# A nanobody against a VapC45 PIN-like domain

The target is a VapC45 PIN-like domain-containing protein from Sphingobacteriales. All structures and binding effects described here are computed, not measured.

Target sequence: MEILFDRNHPKSLVEAIRLIQNLDLAEEHTVSFYDTSTNDSDLHNPVLLRLDRHRKGIEPATEILFESGFRVVAIKFPKQEPDFFDLSLVVMGMWPKILELLREKQTPFIYKCNGLLGRLIKVKE

Starting nanobody: QVQLVEYGGGSVQAGGYLRLSCVASGSTSSINFMGWYRQAPGKERELVASILRGGYTYYADSVKGRFTISRDNAKNTVYLQMNSLKPEDTAVYYCAAFTEGRGVSRYWGQGTQVTVSS

Co-folded model of the target and the binder:
């Protein structure tokens, strides 16, 4: 499964996730960066992890991606400007639940990733 | 800032084909998404097909394999090739373009009728 990250994620975090995934001999996932201007028409059932800096609700651009057939996980933070450590704890800590969601749901959705609560919260499907 | 005009609707027999086009004008450089929606009488508007700036395309399950979306960037035009038409495809088809800036702006054409007779 190819898992896409928006370009607001630190490169070091995405590389760390890629390395951890390569240790899972039962499943193989690739990770890469994506935005709507990326020239890649070969995506299959895309999933995008997106840093959502919108204080309330979901960034309107996330709705465009949902309308485009993406499965979107919006990463939310209580701080306006999370540092690398804040982001890493949420993304890595939630990774098993994110993978479970991706295995279970194959049609477009929006979920919020609330790392403080350890939960994925459905917004749309 | 963006104006959309649809062309190509009409009436055909089941099994037939139509090609819709949508010409965008105005501030088109900010468009990240173009797509086709349809609305049958008494139903909600639903996505049929979309194309992103980078070329990624998406189709509703009901039209996969029968409909093809494409774009001509030089003409700011998006097309919907509709093959193997069914009576269930009867609807008003709307072109949509979405822009991303401070927020999302959604632009719609006035729609074109497609009628498929059995």

Numbering runs sequentially along each chain, without an antibody scheme. The starting nanobody rests F33, F98 and V104 around target helix residue I64. Its CDR2 stretches from the target loop at T36 and S37 to target P46, S68 and F70. Framework Y37 hydrogen-bonds to target E67, while E100 and R106 form salt bridges with target R50 and E63. Each step mutates the best design so far, called the parent.

1. Here F to K at position 33, Y to D at 58 and F to Y at 98 together lower predicted binding sharply. Both phenylalanines lie against target I64 in the parent, and Y58 against target S68, G69 and P108. Polar replacements may suit these surfaces poorly, but no reliable pose emerges and no single mutation can be blamed.

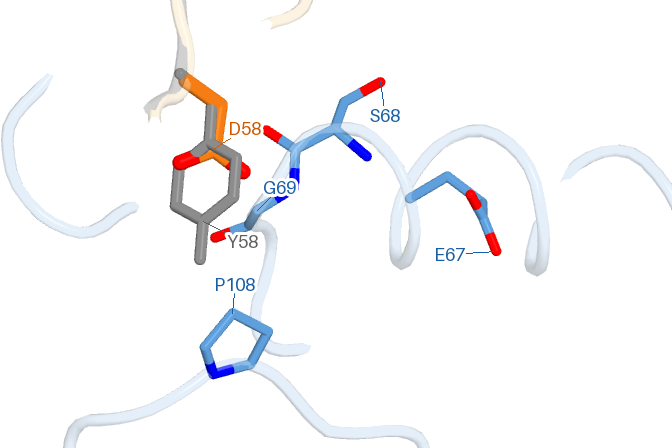
Y to D at 58, overlaid on the parent's pose near target E67, S68, G69 and P108, with the old side chain gray, the new orange and target residues blue. Throughout, dashed lines are the polar contacts of just the one model drawn; the text counts only contacts that most of the models share.

2. Versus the parent, G to Q at position 55 is predicted to bind far worse. This CDR2 glycine only grazes target S41, and the variant cannot be placed with confidence. The loop may need a backbone shape that glycine adopts easily.

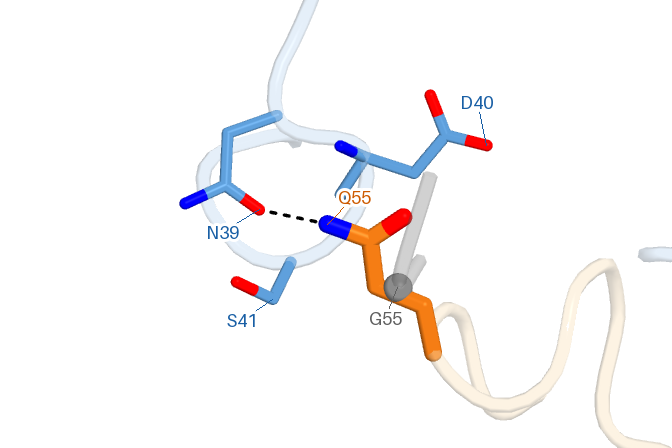
G to Q at 55, near target N39, D40 and S41.

3. As a result of Y to R at position 56, predicted affinity increases. The tyrosine lies against target L43, P46 and F70. Arginine keeps the last two contacts and hydrogen-bonds to the backbone of target D40, L43 and S68, while its own backbone bonds to target D40 and S41. Its long, donor-rich side chain seems well suited to reaching backbone carbonyls. The pose shifts: Y37 loses target E67, and F33 trades target S68 for Y34, A61 and L65. This design becomes the parent.

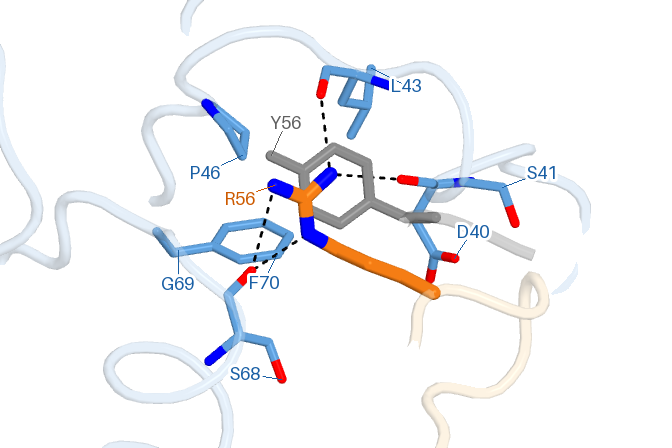
Y to R at 56, among target D40, L43, P46, S68 and F70.

4. Here G to S at position 54 greatly lowers predicted binding. The glycine backbone hydrogen-bonds to target D40 and S41, whereas serine yields no dependable pose. Even a small side chain may disturb this CDR2 turn.

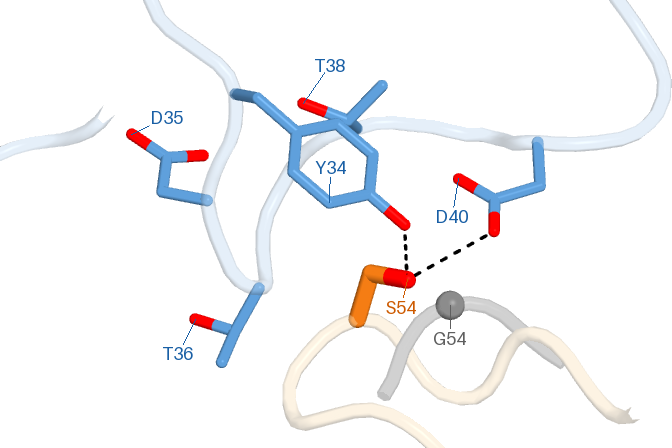
G to S at 54, near target T36, T38 and D40.

5. Versus the parent, N to M at position 32, R to T at 53 and Y to N at 58 are together predicted to bind better. N32 has no lasting contact, but methionine lays its flexible, nonpolar chain along target Y34, D35 and T36. Where R53 meets only target T36, threonine also touches target Y34 and T38, bonds to the target T36 backbone, and bonds through its own backbone to target D40. N58 retains target E67 and adds target S68. G54 gains a backbone-to-backbone bond with target T38, although R56 loses its bond to target S41. All three mutations pass into the new parent.

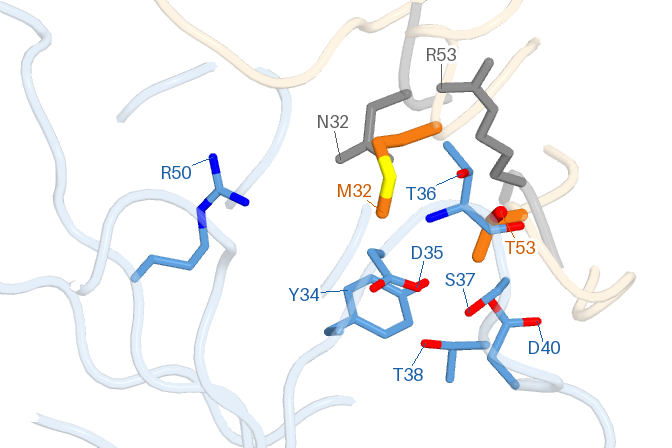
R to T at 53 and N to M at 32, beside target Y34, D35, T36, T38 and D40.

6. With S to R at position 29, predicted affinity holds about level. Both side chains merely brush target T36, suggesting that this CDR1 position lies outside the working interface. The parent stays.

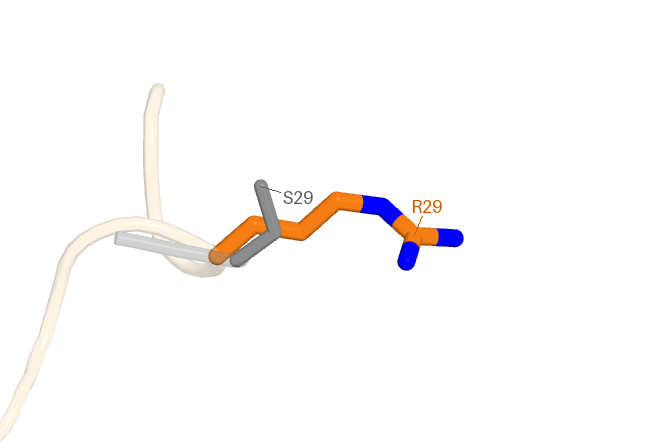
S to R at 29, with no target residue close enough to draw.

7. Here M to N at position 32, T to N at 53 and R to V at 106 lower predicted binding. N32 gives up the methionine's contacts, N53 keeps only a contact with target T36, and G54 loses its bond to target T38. Valine still meets target P60, so the looser hold on the target loop is the likelier cause.

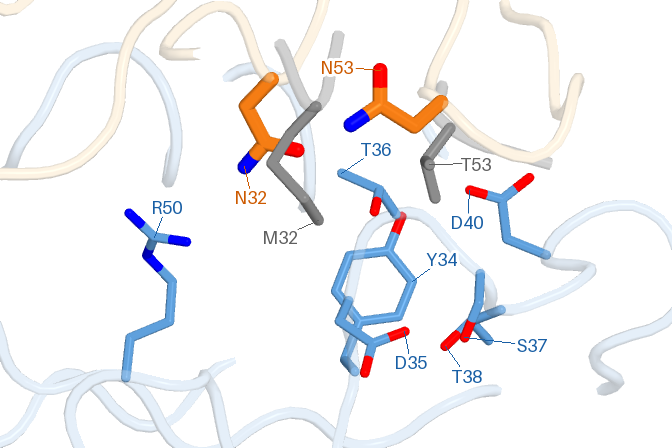
T to N at 53 and M to N at 32, near target Y34, D35, T36 and T38.

8. Versus the parent, S to T at position 29 is predicted to bind about equally well. The added methyl group leaves the contact with target T36 as marginal as before, and serine is retained.

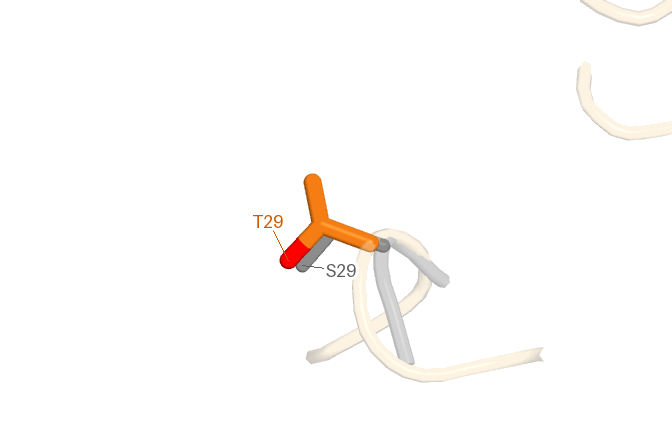
S to T at 29, with no target residue within drawing range.

9. As a result of G to A at position 54, predicted affinity falls steeply. Alanine touches target N39 and keeps the backbone bond to target D40, but loses the one to target T38. Neighbouring T53 loses target Y34 and its bond to target T36. One methyl group apparently upsets the pairing of the two loops.

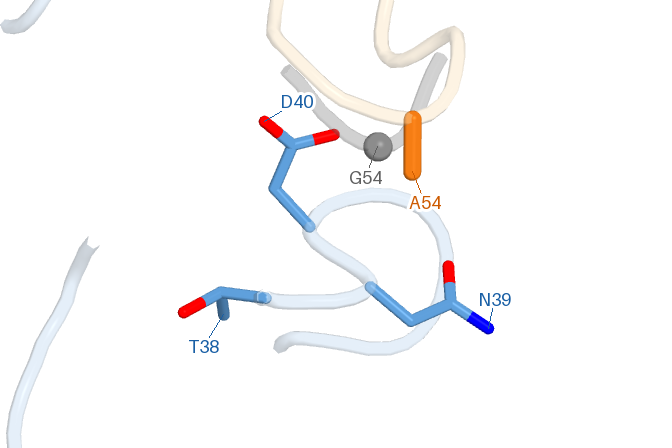
G to A at 54, beside target T38, N39 and D40.

10. Here N to K at position 58 lowers predicted binding. Lysine stays against target E67 but leaves target S68, and it forms no salt bridge despite the opposite charge. The shorter amide seems to fit this helix surface better.

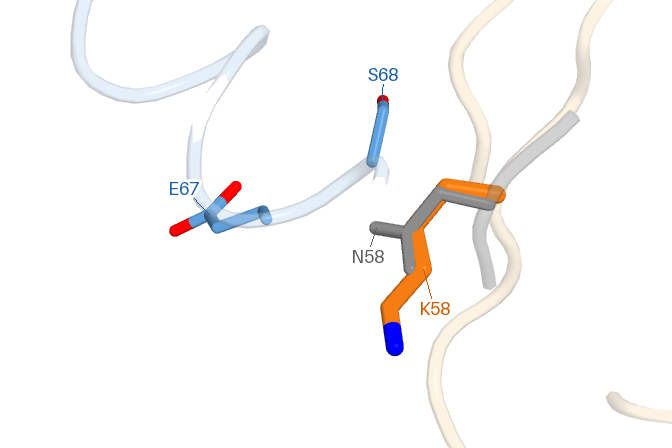
N to K at 58, beside target E67 and S68.

11. Versus the parent, I to Y at position 31, F to M at 33 and N to K at 58 are predicted to bind worse. Position 31 loses its faint contact with target T36. Of the ring's partners, target Y34, A61, I64 and L65, M33 keeps only I64, and M32 also leaves the target. K58 again loses target S68 and is unfavourable alone, so the cost of the CDR1 mutations is uncertain.

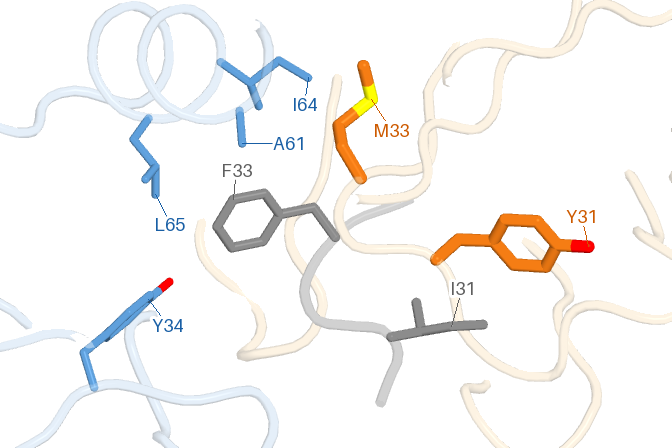
F to M at 33 and I to Y at 31, with target Y34, A61, I64 and L65.

12. After M to N at position 32, T to R at 53 and R to Y at 56, predicted affinity decreases greatly. These reversions move the pose and restore starting contacts, including Y37 with target E67. N32 scarcely reaches target T36, R53 meets only target S37, and Y56 touches target L43, P46 and F70 without the arginine's hydrogen bonds. The recovered contacts appear to be poor compensation.

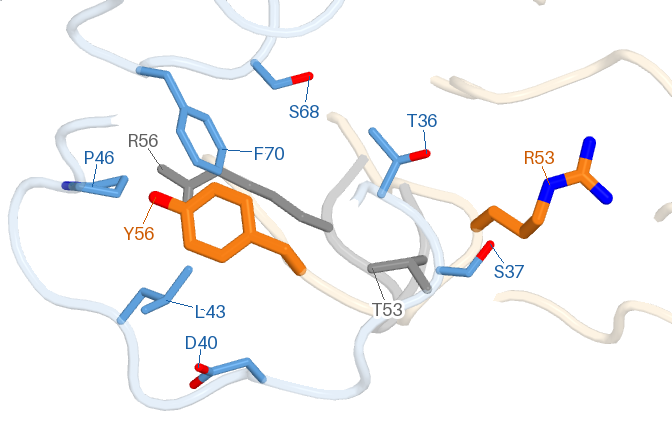
R to Y at 56 and T to R at 53, near target S37, L43, P46 and F70.

13. Here M to D at position 32, T to R at 53 and R to Y at 56 sharply lower predicted binding. The same three anchoring side chains are removed, and no trustworthy pose results. Aspartate might also be repelled by target D35, but its effect is not isolated.

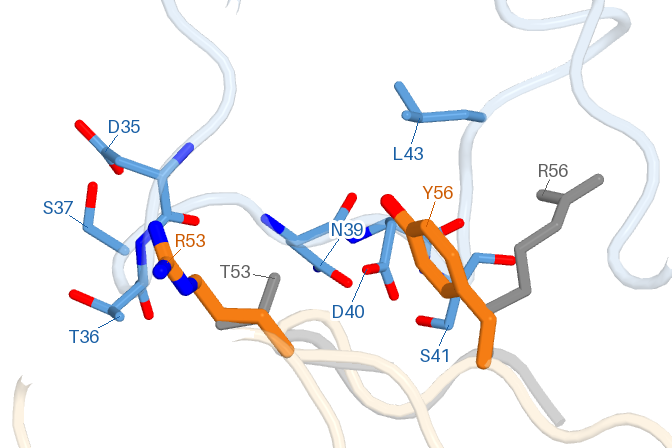
R to Y at 56 and T to R at 53, superimposed on the parent's pose near target T36, S37, D40 and L43.

14. Versus the parent, T to R at position 53 alone is predicted to bind worse. Arginine touches only target T36, forfeiting the threonine's hydrogen bonds, and M32 loses its contacts too. The compact threonine thus appears both to grip the target loop and to let its CDR1 neighbour settle there.

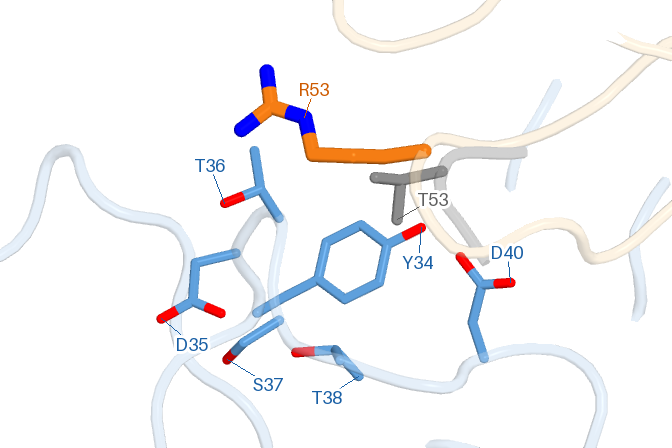
T to R at 53, near target Y34, T36, T38 and D40.

15. With S to T at position 50, predicted affinity is essentially unchanged. Serine just reaches target I64 and S68, while threonine sits more firmly against I64. The small nonpolar contact brings no clear advantage, and the parent stands.

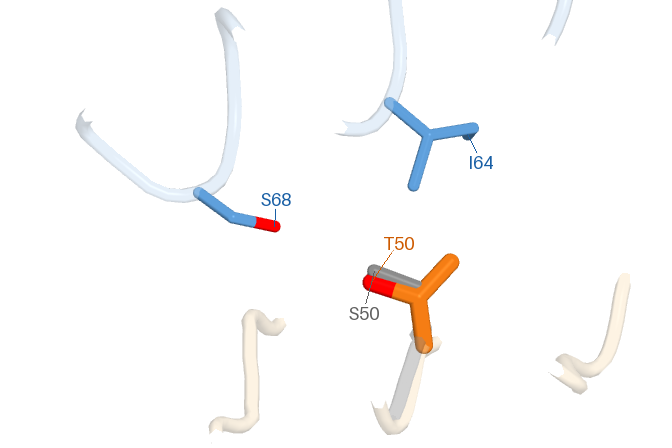
S to T at 50, beside target I64 and S68.

16. Here G to R at position 54 lowers predicted binding. Arginine lies along target S37, T38 and N39 and bonds to the target T36 backbone, while T53 shifts its bond from there to target T38. The backbone pairing of position 54 with target T38 disappears. The new contacts may explain why arginine costs less than alanine, yet glycine remains preferred.

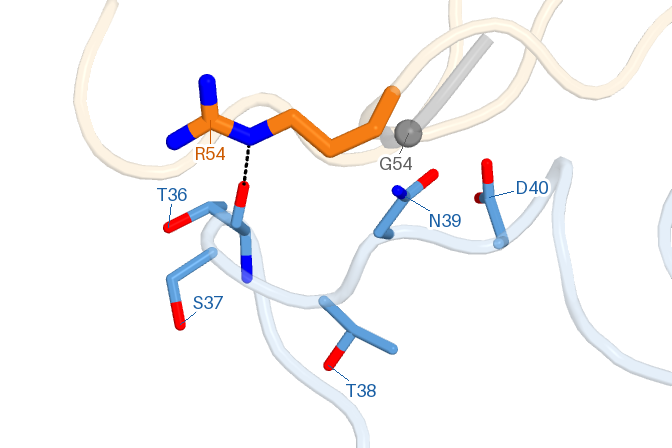
G to R at 54, along target T36, S37, T38, N39 and D40.

17. Versus the parent, L to Q at position 52, N to P at 58 and R to G at 106 are predicted to bind far worse. Glutamine exchanges leucine's packing against target S68 and F70 for a hydrogen bond to S68. Proline keeps the contacts at 58, and glycine loses target P60. T53 slips from target Y34 and T36, while E100 approaches the like-charged target D35. The three effects cannot be separated.

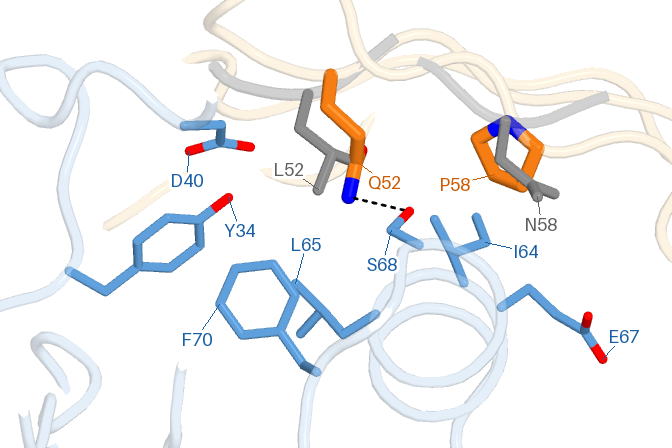
L to Q at 52 and N to P at 58, near target E67, S68 and F70.

The best design is that of step 5, carrying M32, T53, R56 and N58. It is predicted to bind far better than the start, with moderate confidence in the modelled interface.

Final nanobody: QVQLVEYGGGSVQAGGYLRLSCVASGSTSSIMFMGWYRQAPGKERELVASILTGGRTNYADSVKGRFTISRDNAKNTVYLQMNSLKPEDTAVYYCAAFTEGRGVSRYWGQGTQVTVSS

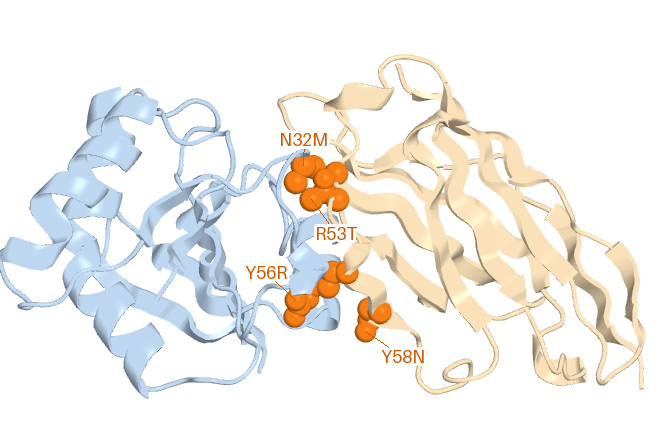
The final complex, with the target pale blue, the nanobody pale orange and side chains that differ from the start as orange spheres.

The predictions favour a binder whose CDR2 hydrogen-bonds closely to the target stretch from T36 to D40. That calls for compact threonine at 53, glycine at 54 and 55, and arginine at 56 to reach the backbone of target D40, L43 and S68. Asparagine suits position 58, beside target E67 and S68.

Nonpolar side chains complete the modelled interface, though none is tested alone: M32 along target Y34 to T36, F33 and F98 around target A61 and I64, and L52 against target F70. Positions 29 and 50 tolerate the changes tried without gain. The predictions argue against replacing either glycine, against arginine at 53 or lysine at 58, and against returning to tyrosine at 56.